The target is a TfoX/Sxy family protein from Bacillaceae. Its binding site spans several strands and loops, with nonpolar residues such as methionine, phenylalanine and tryptophan lying beside lysines and arginines.

Target sequence: MSAEEKYNQIAEQLKVTENASKGSMFGAKCIKINRKVFAMFFKDEMVFKLPPERQQQVLALEGVHHFEPMPGRPMKDWISVPHQGQWEELALEALNFIKVNA

The starting binder is a nanobody: QVQLVESGGGLVQAGGSLRLSCAASGFTSDYADLYWYRQAPGKEREWVAAIYTVINEIRYADSVKGRFTISRDNAKNTVYLQMNSLKPEDTAVYYCNVKGLSRNGLELDYWGQGTQVTVSA

Here is the predicted structure of the unmutated complex.
Amino acid sequence: MSAEEKYNQIAEQLKVTENASKGSMFGAKCIKINRKVFAMFFKDEMVFKLPPERQQQVLALEGVHHFEPMPGRPMKDWISVPHQGQWEELALEALNFIKVNA
Amino acid sequence: QVQLVESGGGLVQAGGSLRLSCAASGFTSDYADLYWYRQAPGKEREWVAAIYTVINEIRYADSVKGRFTISRDNAKNTVYLQMNSLKPEDTAVYYCNVKGLSRNGLELDYWGQGTQVTVSA
Repeated sequence: MSAEEKYNQIAEQLKVTENASKGSMFGAKCIKINRKVFAMFFKDEMVFKLPPERQQQVLALEGVHHFEPMPGRPMKDWISVPHQGQWEELALEALNFIKVNA
Repeated sequence: QVQLVESGGGLVQAGGSLRLSCAASGFTSDYADLYWYRQAPGKEREWVAAIYTVINEIRYADSVKGRFTISRDNAKNTVYLQMNSLKPEDTAVYYCNVKGLSRNGLELDYWGQGTQVTVSA
């Protein structure tokens, strides 16, 4: 399954099960809840807004890095994850985080 | 406070040209997505052109490709739409739209008031 196909599957599942919505941000696909973006698909990776302690845990995995949409300009609290196997769990965590932190 | 002010609309004969401007104030995102939309009387608002600043891409609706050019002047914080070879079907109110993302993940979506473009046969 391609990265984009996996993303589309996750986005559709969250739309149906969690009442999330699909959108576009920075020219990339994104997923929103209550007008807040919590996940994006960017350059074949998923990008998540995560709690600080989870950020540190996930960053320890190989290839995971801070989201840097413009060179030298990382976005605080946004983590880019290349590992498709982690995406479903992280998407739900990001969704739940953004819902509580209105 | 963010404001978008369009200008440059007017009446023009078919085959003519107009340049629309959208001056933005109170908005300082380097990550903004920049759009032009238009709405003809009795029709749904439709997308015309976009600059996706982050991915450095420019895209156009099929109906305007080759005739319209979107551009930006970063020093003036202004977005332009150069409209050439205008047709009566291009008659509409043209809207500037800027999308961004706040630090808290909130989708920011700003619209101008629109500028009328009328293309006579």

Numbering runs sequentially along each chain and follows no antibody scheme. Nothing here has been tested at the bench: all structures and effects on binding are computed.

The nanobody engages the target through its three binding loops. CDR1 lies against the target's Phe26, Pro69 and Met70, and CDR2 against Phe26, Gly27 and Phe42. CDR3 reaches from Met25 and Trp78 across to Lys32, Arg35 and Val37. Each step alters the working design, the best binder predicted so far.

## Step 1: CDR1 and CDR3

Could Y31F, S102G and N104D cost the binder some of its grip on the target?

Prediction: No, the grip tightens, and all three changes enter the working design.

The binder's Tyr31 rests on the target's Phe26, Pro69 and Met70 and hydrogen bonds to the Arg73 backbone. Phenylalanine gives up that bond but extends the packing to Arg73 and Met75, plausibly suiting this largely nonpolar patch. Binder positions 102 and 104 make little contact before or after, though no single change can claim the credit.

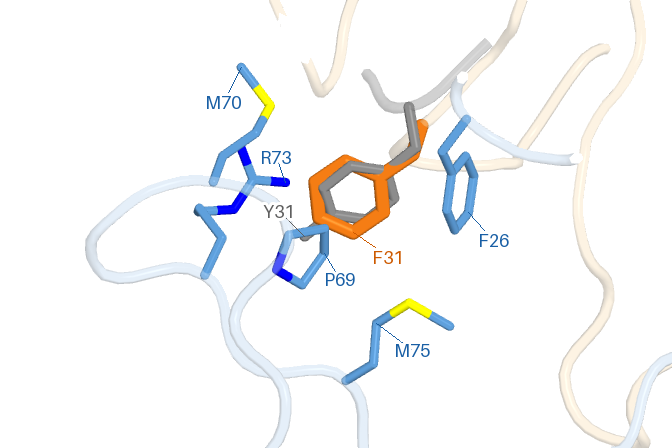
Y31F beside the target's Phe26, Pro69, Met70, Arg73 and Met75, with the old side chain gray, the new one orange and target residues blue. The close-ups each come from a single predicted structure, whose polar contacts are dashed; some don't hold up in repeat predictions, and the text doesn't count them.

## Step 2: Position 53

Is binding enhanced by T53P in CDR2?

Prediction: Yes, it is enhanced, and the proline is carried forward.

Both threonine and proline only graze the target's Met70. Elsewhere, the binder's Asp33 gains a hydrogen bond to the target's Gly27 backbone and its Lys99 meets Met25, while its Tyr52 leaves Phe26. Proline restricts the backbone, so it may hold the loop in a favorable shape.

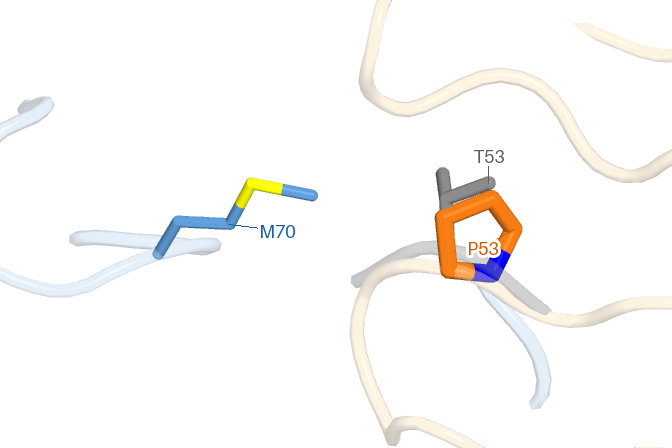
T53P near the target's Met70.

## Step 3: Position 52

Would Y52F in CDR2 tighten or loosen the grip?

Prediction: Neither, most likely, so Tyr52 stays.

Either ring lies against the target's Gly27, suggesting that the hydroxyl contributes little.

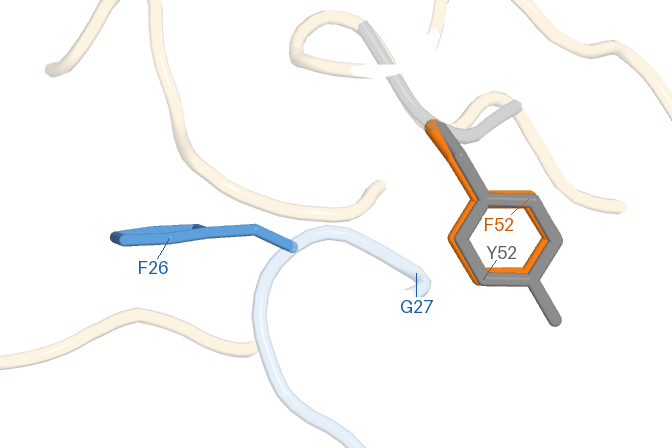
Y52F beside the target's Phe26 and Gly27.

## Step 4: CDR2 and CDR3

Which binds more strongly, the working design or a variant with V54R, I55K and G100S?

Prediction: The working design does, and it stays.

The binder's Val54 sits among the target's Phe26, Phe42 and Pro69, whereas arginine retains only Phe42. Lysine at 55 loses isoleucine's contact with Gly27, and position 100 remains marginal. Despite some new contacts elsewhere, the salt bridge from the binder's Asp30 to the target's Arg73 also goes. Long, charged side chains seem poorly matched to this oily surface.

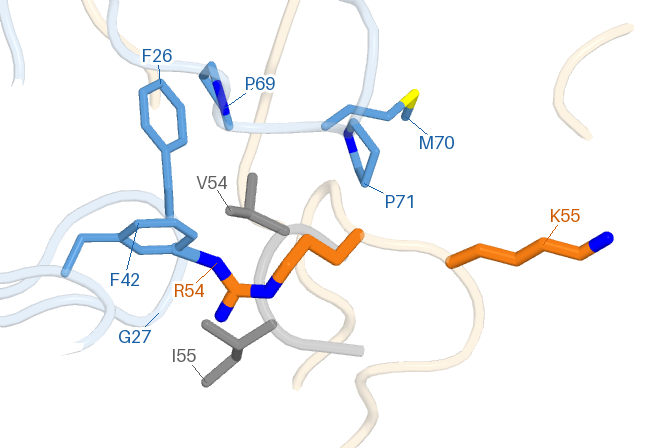
V54R and I55K near the target's Phe26, Gly27, Phe42 and Pro69.

## Step 5: Positions 30, 100 and 105

How do D30E, G100S and G105Y alter the interaction?

Prediction: It is greatly diminished, and none is kept.

The binder's Glu30 preserves the salt bridge to the target's Arg73 but loses aspartate's packing there, and Ser100 only skims Met25. Tyr105 keeps glycine's backbone hydrogen bond to Val37 and adds contacts with Lys49, Asp77 and Trp78. Those gains don't explain the result. Perhaps the ring strains CDR3, since the binder's Leu101 slips off the target's Met75.

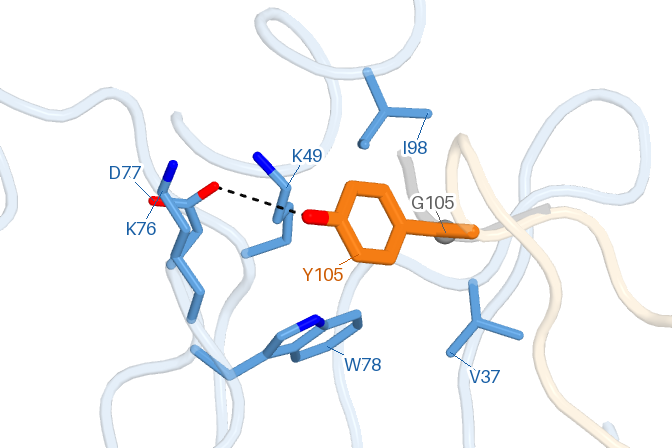
G105Y among the target's Val37, Lys49, Asp77 and Trp78.

## Step 6: An acid at 101

Could L101E in CDR3 cost the binder some of its grip?

Prediction: Yes, the grip loosens sharply, so Leu101 stays.

Leucine nestles among the target's Met25, Phe26, Val37, Met75 and Trp78. Glutamate holds only the methionines, and other binder residues lose packing too. A carboxylate is costly to pull out of water, and this hydrophobic pocket probably offers little in return.

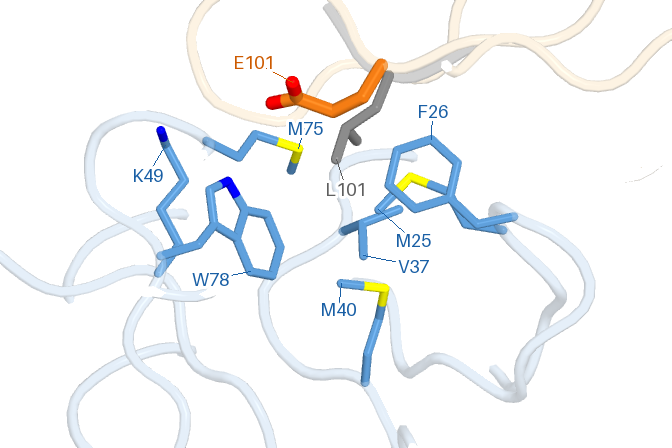
L101E among the target's Met25, Phe26, Val37, Met75 and Trp78.

## Step 7: Position 106

Does L106E in CDR3 enhance binding?

Prediction: No, binding is essentially unaltered, and the change is set aside.

Like leucine, glutamate only brushes the target's Arg35 and Lys36, and no salt bridge forms despite the opposite charges. The binder's Arg103 also comes near the target's similarly charged Lys76.

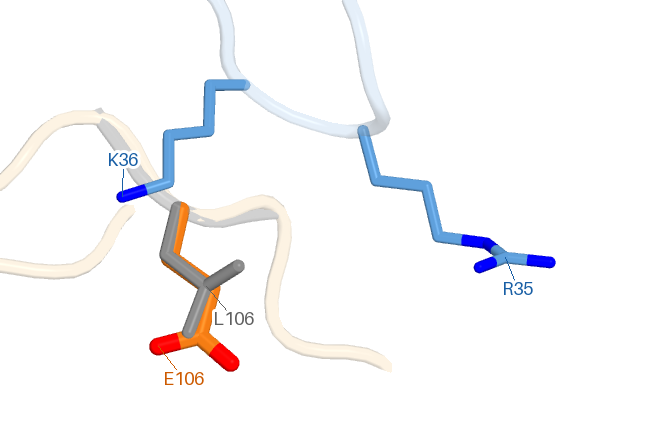
L106E near the target's Arg35 and Lys36.

## Step 8: Valine at 101

Would L101V tighten or loosen the grip?

Prediction: It would loosen it, so the working design keeps leucine.

Valine still touches the target's Met25 and Phe26 but no longer reaches Val37, Met75 or Trp78. It does less predicted harm than glutamate, suggesting that the pocket needs both nonpolar character and enough length to fill it.

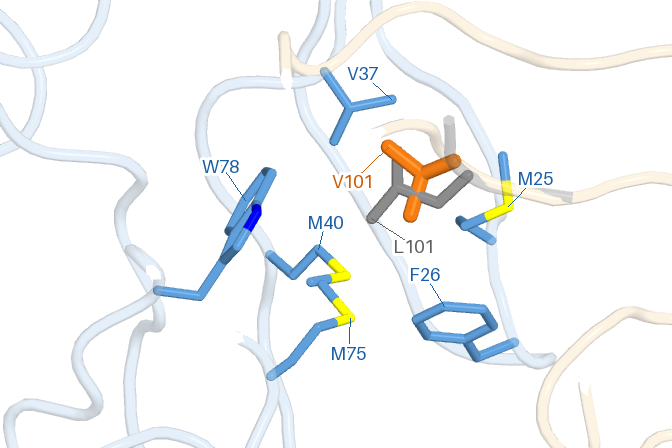
L101V among the target's Met25, Phe26, Val37, Met75 and Trp78.

## Step 9: Positions 54, 105 and 107

Ranked against the working design, does a variant with V54Y, G105Y and E107Q bind more strongly?

Prediction: No, the working design is far stronger and is retained.

The binder's Tyr54 trades the target's Phe42 for Arg73, which loses its contacts with the binder's Asp30 and Phe31. Tyr105 again leans on the target's Lys49 and Trp78. At 107, neutral glutamine replaces the salt bridge to Lys32 with a hydrogen bond and leaves Met25. Crowding and the lost charge pairs could both contribute.

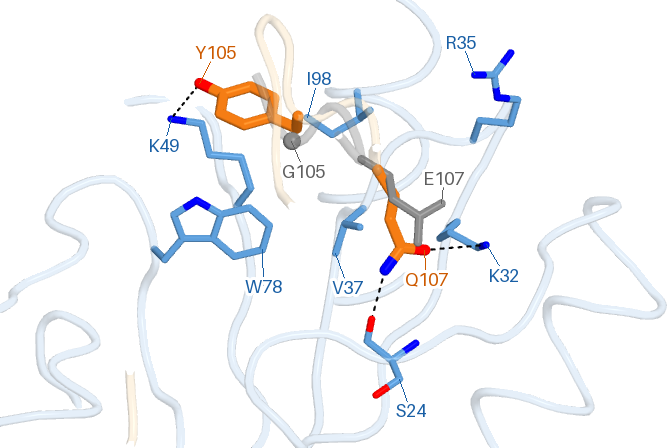
E107Q and G105Y near the target's Lys32, Arg35, Val37, Lys49 and Trp78.

## Step 10: Positions 52, 106 and 107

What do Y52Q, L106Y and E107S do to the interaction?

Prediction: They weaken it greatly, and all are dropped.

The binder's Gln52 scarcely reaches the target's Gly27, where the ring used to sit, while Tyr106 gains packing on Lys36. Ser107 keeps a backbone bond to Arg35 but offers Lys32 only a hydrogen bond. Losing that salt bridge is a shared feature with step 9, though neither step isolates it.

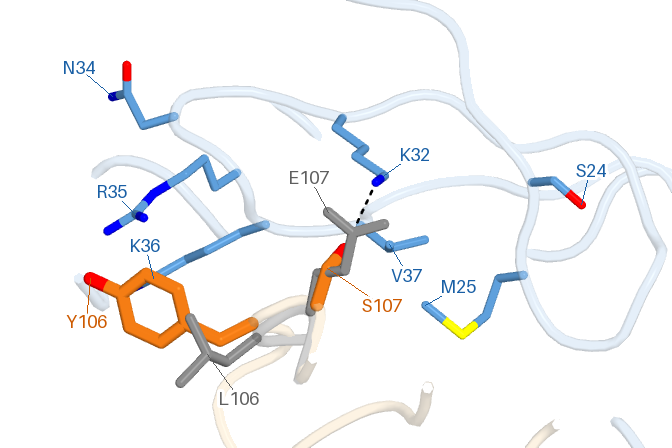
E107S and L106Y near the target's Lys32, Arg35 and Lys36.

## Step 11: Position 55

Could I55Y in CDR2 cost the binder some grip?

Prediction: No, the grip stays about as before, and Ile55 remains.

Isoleucine touches the target's Gly27, while tyrosine also covers Phe26, Ala28 and Phe42. There seems to be room for a ring, but the extra contact brings no clear predicted benefit.

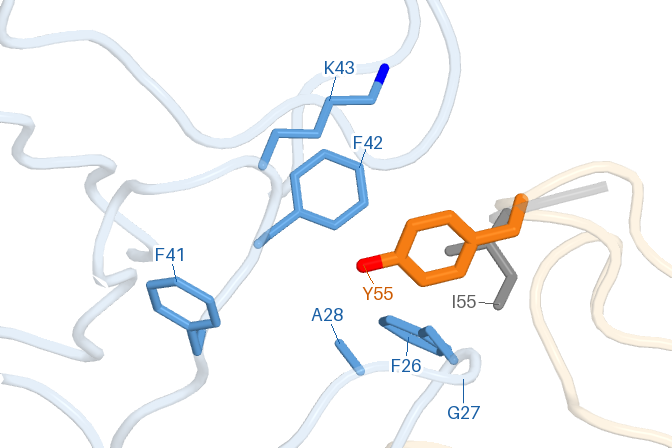
I55Y beside the target's Phe26, Gly27, Ala28 and Phe42.

## Step 12: Positions 31, 105 and 106

Is binding enhanced by F31Q, G105S and L106D?

Prediction: No, it is about the same, and the working design stands.

Of the patch covered by the binder's Phe31, glutamine keeps only the target's Met70. Meanwhile, Ser105 adds a hydrogen bond to the target's Lys49, and Asp106 turns a glancing contact into a salt bridge with Lys36. These polar gains may offset the lost packing.

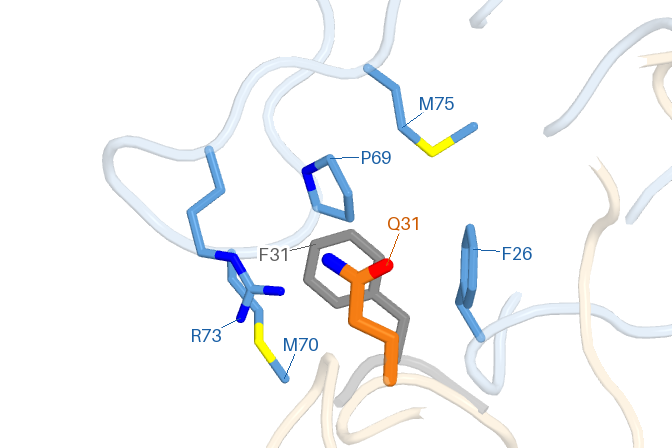
F31Q beside the target's Phe26, Pro69, Met70, Arg73 and Met75.

## Step 13: Positions 99, 100 and 106

Would K99L, G100D and L106E together tighten or loosen the grip?

Prediction: They would tighten it, and all three join the working design.

The binder's Leu99 meets the target's Met25 as lysine did, while Asp100 and Glu106 make only faint contacts, so the contacts don't account for the gain. Leucine may be a better neighbor for methionine, and a more negative CDR3 may suit this lysine-rich site. Since L106E alone makes little difference, positions 99 and 100 are the likelier contributors.

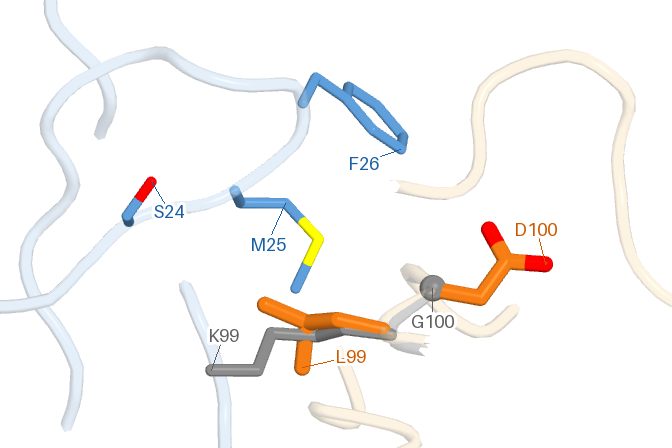
K99L and G100D near the target's Ser24, Met25 and Phe26.

## Step 14: Positions 33, 52 and 99

Which binds more strongly, a variant with D33Y, Y52F and L99I or the working design?

Prediction: The working design does, by a wide margin, and it stays.

Like aspartate, the binder's Tyr33 hydrogen bonds to the backbone of the target's Phe26 and Gly27. However, Phe52 comes away from Gly27 and Ile99 from Met25. Y52F alone is tolerated in step 3, so suspicion falls on the bulk at 33 or the altered branching at 99.

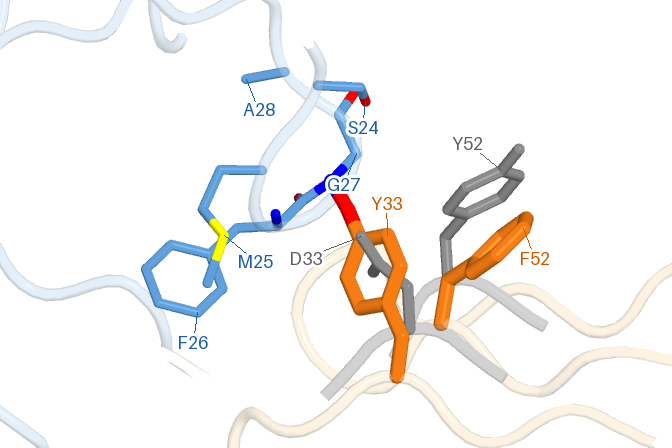
D33Y and Y52F near the target's Met25, Phe26 and Gly27.

## Step 15: Positions 31, 99 and 100

How do F31D, L99G and D100L alter the interaction?

Prediction: It is much diminished, and none is adopted.

The binder's Asp31 keeps the target's Phe26 and Met70 but loses Pro69, Arg73 and Met75. Gly99 has no side chain to offer Met25, and Leu100 hardly reaches it. The binder's Asp33 also loses its bond to the target's Gly27. Thinner packing and a charge on a nonpolar patch are plausible causes.

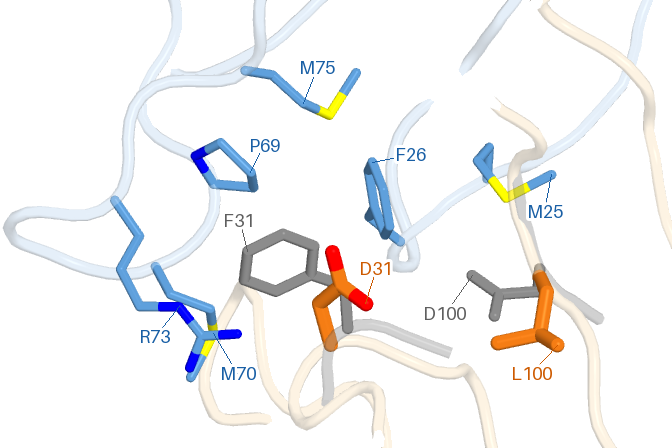
F31D and D100L near the target's Met25, Phe26, Pro69 and Met70.

## Step 16: Positions 53, 101 and 105

Could P53T, L101I and G105S cost the binder some grip?

Prediction: Yes, the grip loosens, so the working design is unchanged.

The binder's Thr53 settles against the target's Met70, and Ser105 again bonds to Lys49. Ile101 keeps most of leucine's pocket but misses Met75. That imperfect fit, or undoing the helpful proline from step 2, may outweigh the new contacts.

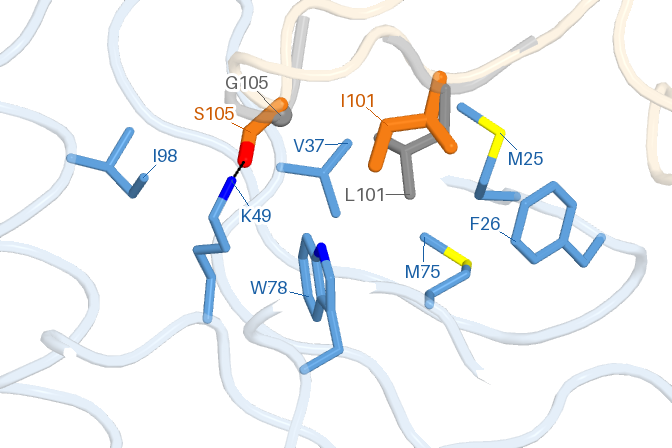
L101I and G105S near the target's Phe26, Val37, Lys49, Met75 and Trp78.

## Step 17: Positions 31, 54 and 55

Do F31I, V54A and I55A enhance binding?

Prediction: No, binding is diminished, and they are left out.

Each side chain shrinks. The binder's Ile31 loses the target's Arg73 and Met75, Ala54 loses Phe42, and Ala55 leaves Gly27. All remain nonpolar, so reduced coverage is the likely explanation.

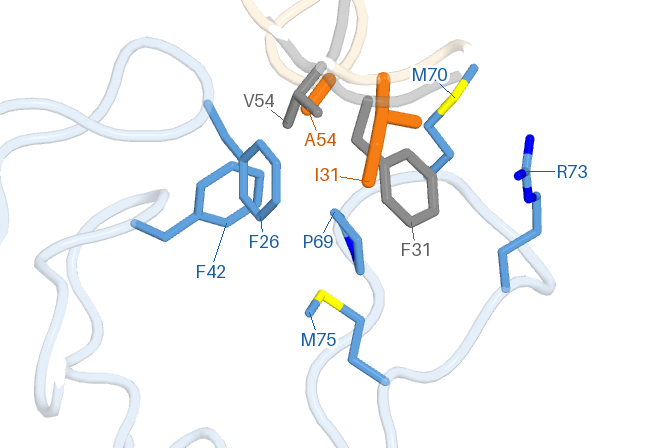
F31I and V54A near the target's Phe26, Phe42, Pro69, Arg73 and Met75.

## What the target wants

The best design overall comes from step 13 and carries Y31F, T53P, K99L, G100D, S102G, N104D and L106E. It is predicted to bind far better than the starting nanobody, with a confidently modelled interface.

Final sequence: QVQLVESGGGLVQAGGSLRLSCAASGFTSDFADLYWYRQAPGKEREWVAAIYPVINEIRYADSVKGRFTISRDNAKNTVYLQMNSLKPEDTAVYYCNVLDLGRDGEELDYWGQGTQVTVSA

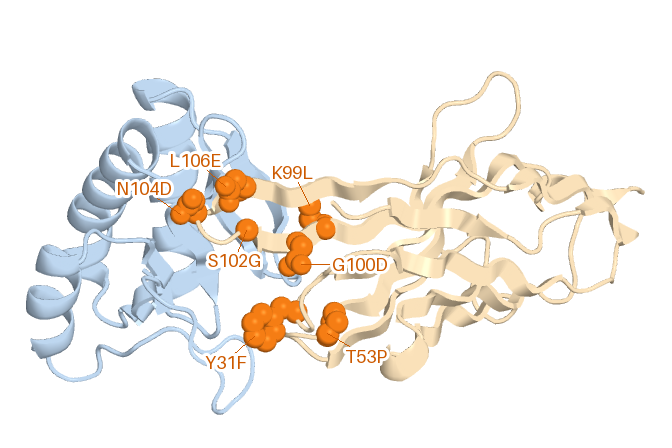
The whole final complex, with the target pale blue, the binder pale orange and side chains that differ from the start as orange spheres.

The predictions favor well-fitted nonpolar side chains around the target's Met25 and Phe26. The clearest case is the binder's Leu101, which also reaches Val37, Met75 and Trp78. Pro53 helps too, apparently indirectly. Evidence from combined changes supports Phe31 against the target's Pro69 and Met70, Val54 against Phe42, Leu99 against Met25 and a ring at 52 over Gly27, although losses at 31 seem open to compensation.

Around that core, the models favor acidic binder residues: Asp30 pairs with the target's Arg73, Glu107 pairs with Lys32, and Asp33 hydrogen bonds to the backbone of Phe26 and Gly27. A small residue seems best at binder position 105, whose backbone bonds to the target's Val37, while 55 accepts a ring and 106 tolerates an acid.

Above all, the predictions argue against charging or shortening Leu101. More tentatively, they disfavor positive charges at 54 and 55, tyrosine at 33 or 105, and loss of the acid at 107. Extra contacts alone are no assurance of tighter predicted binding.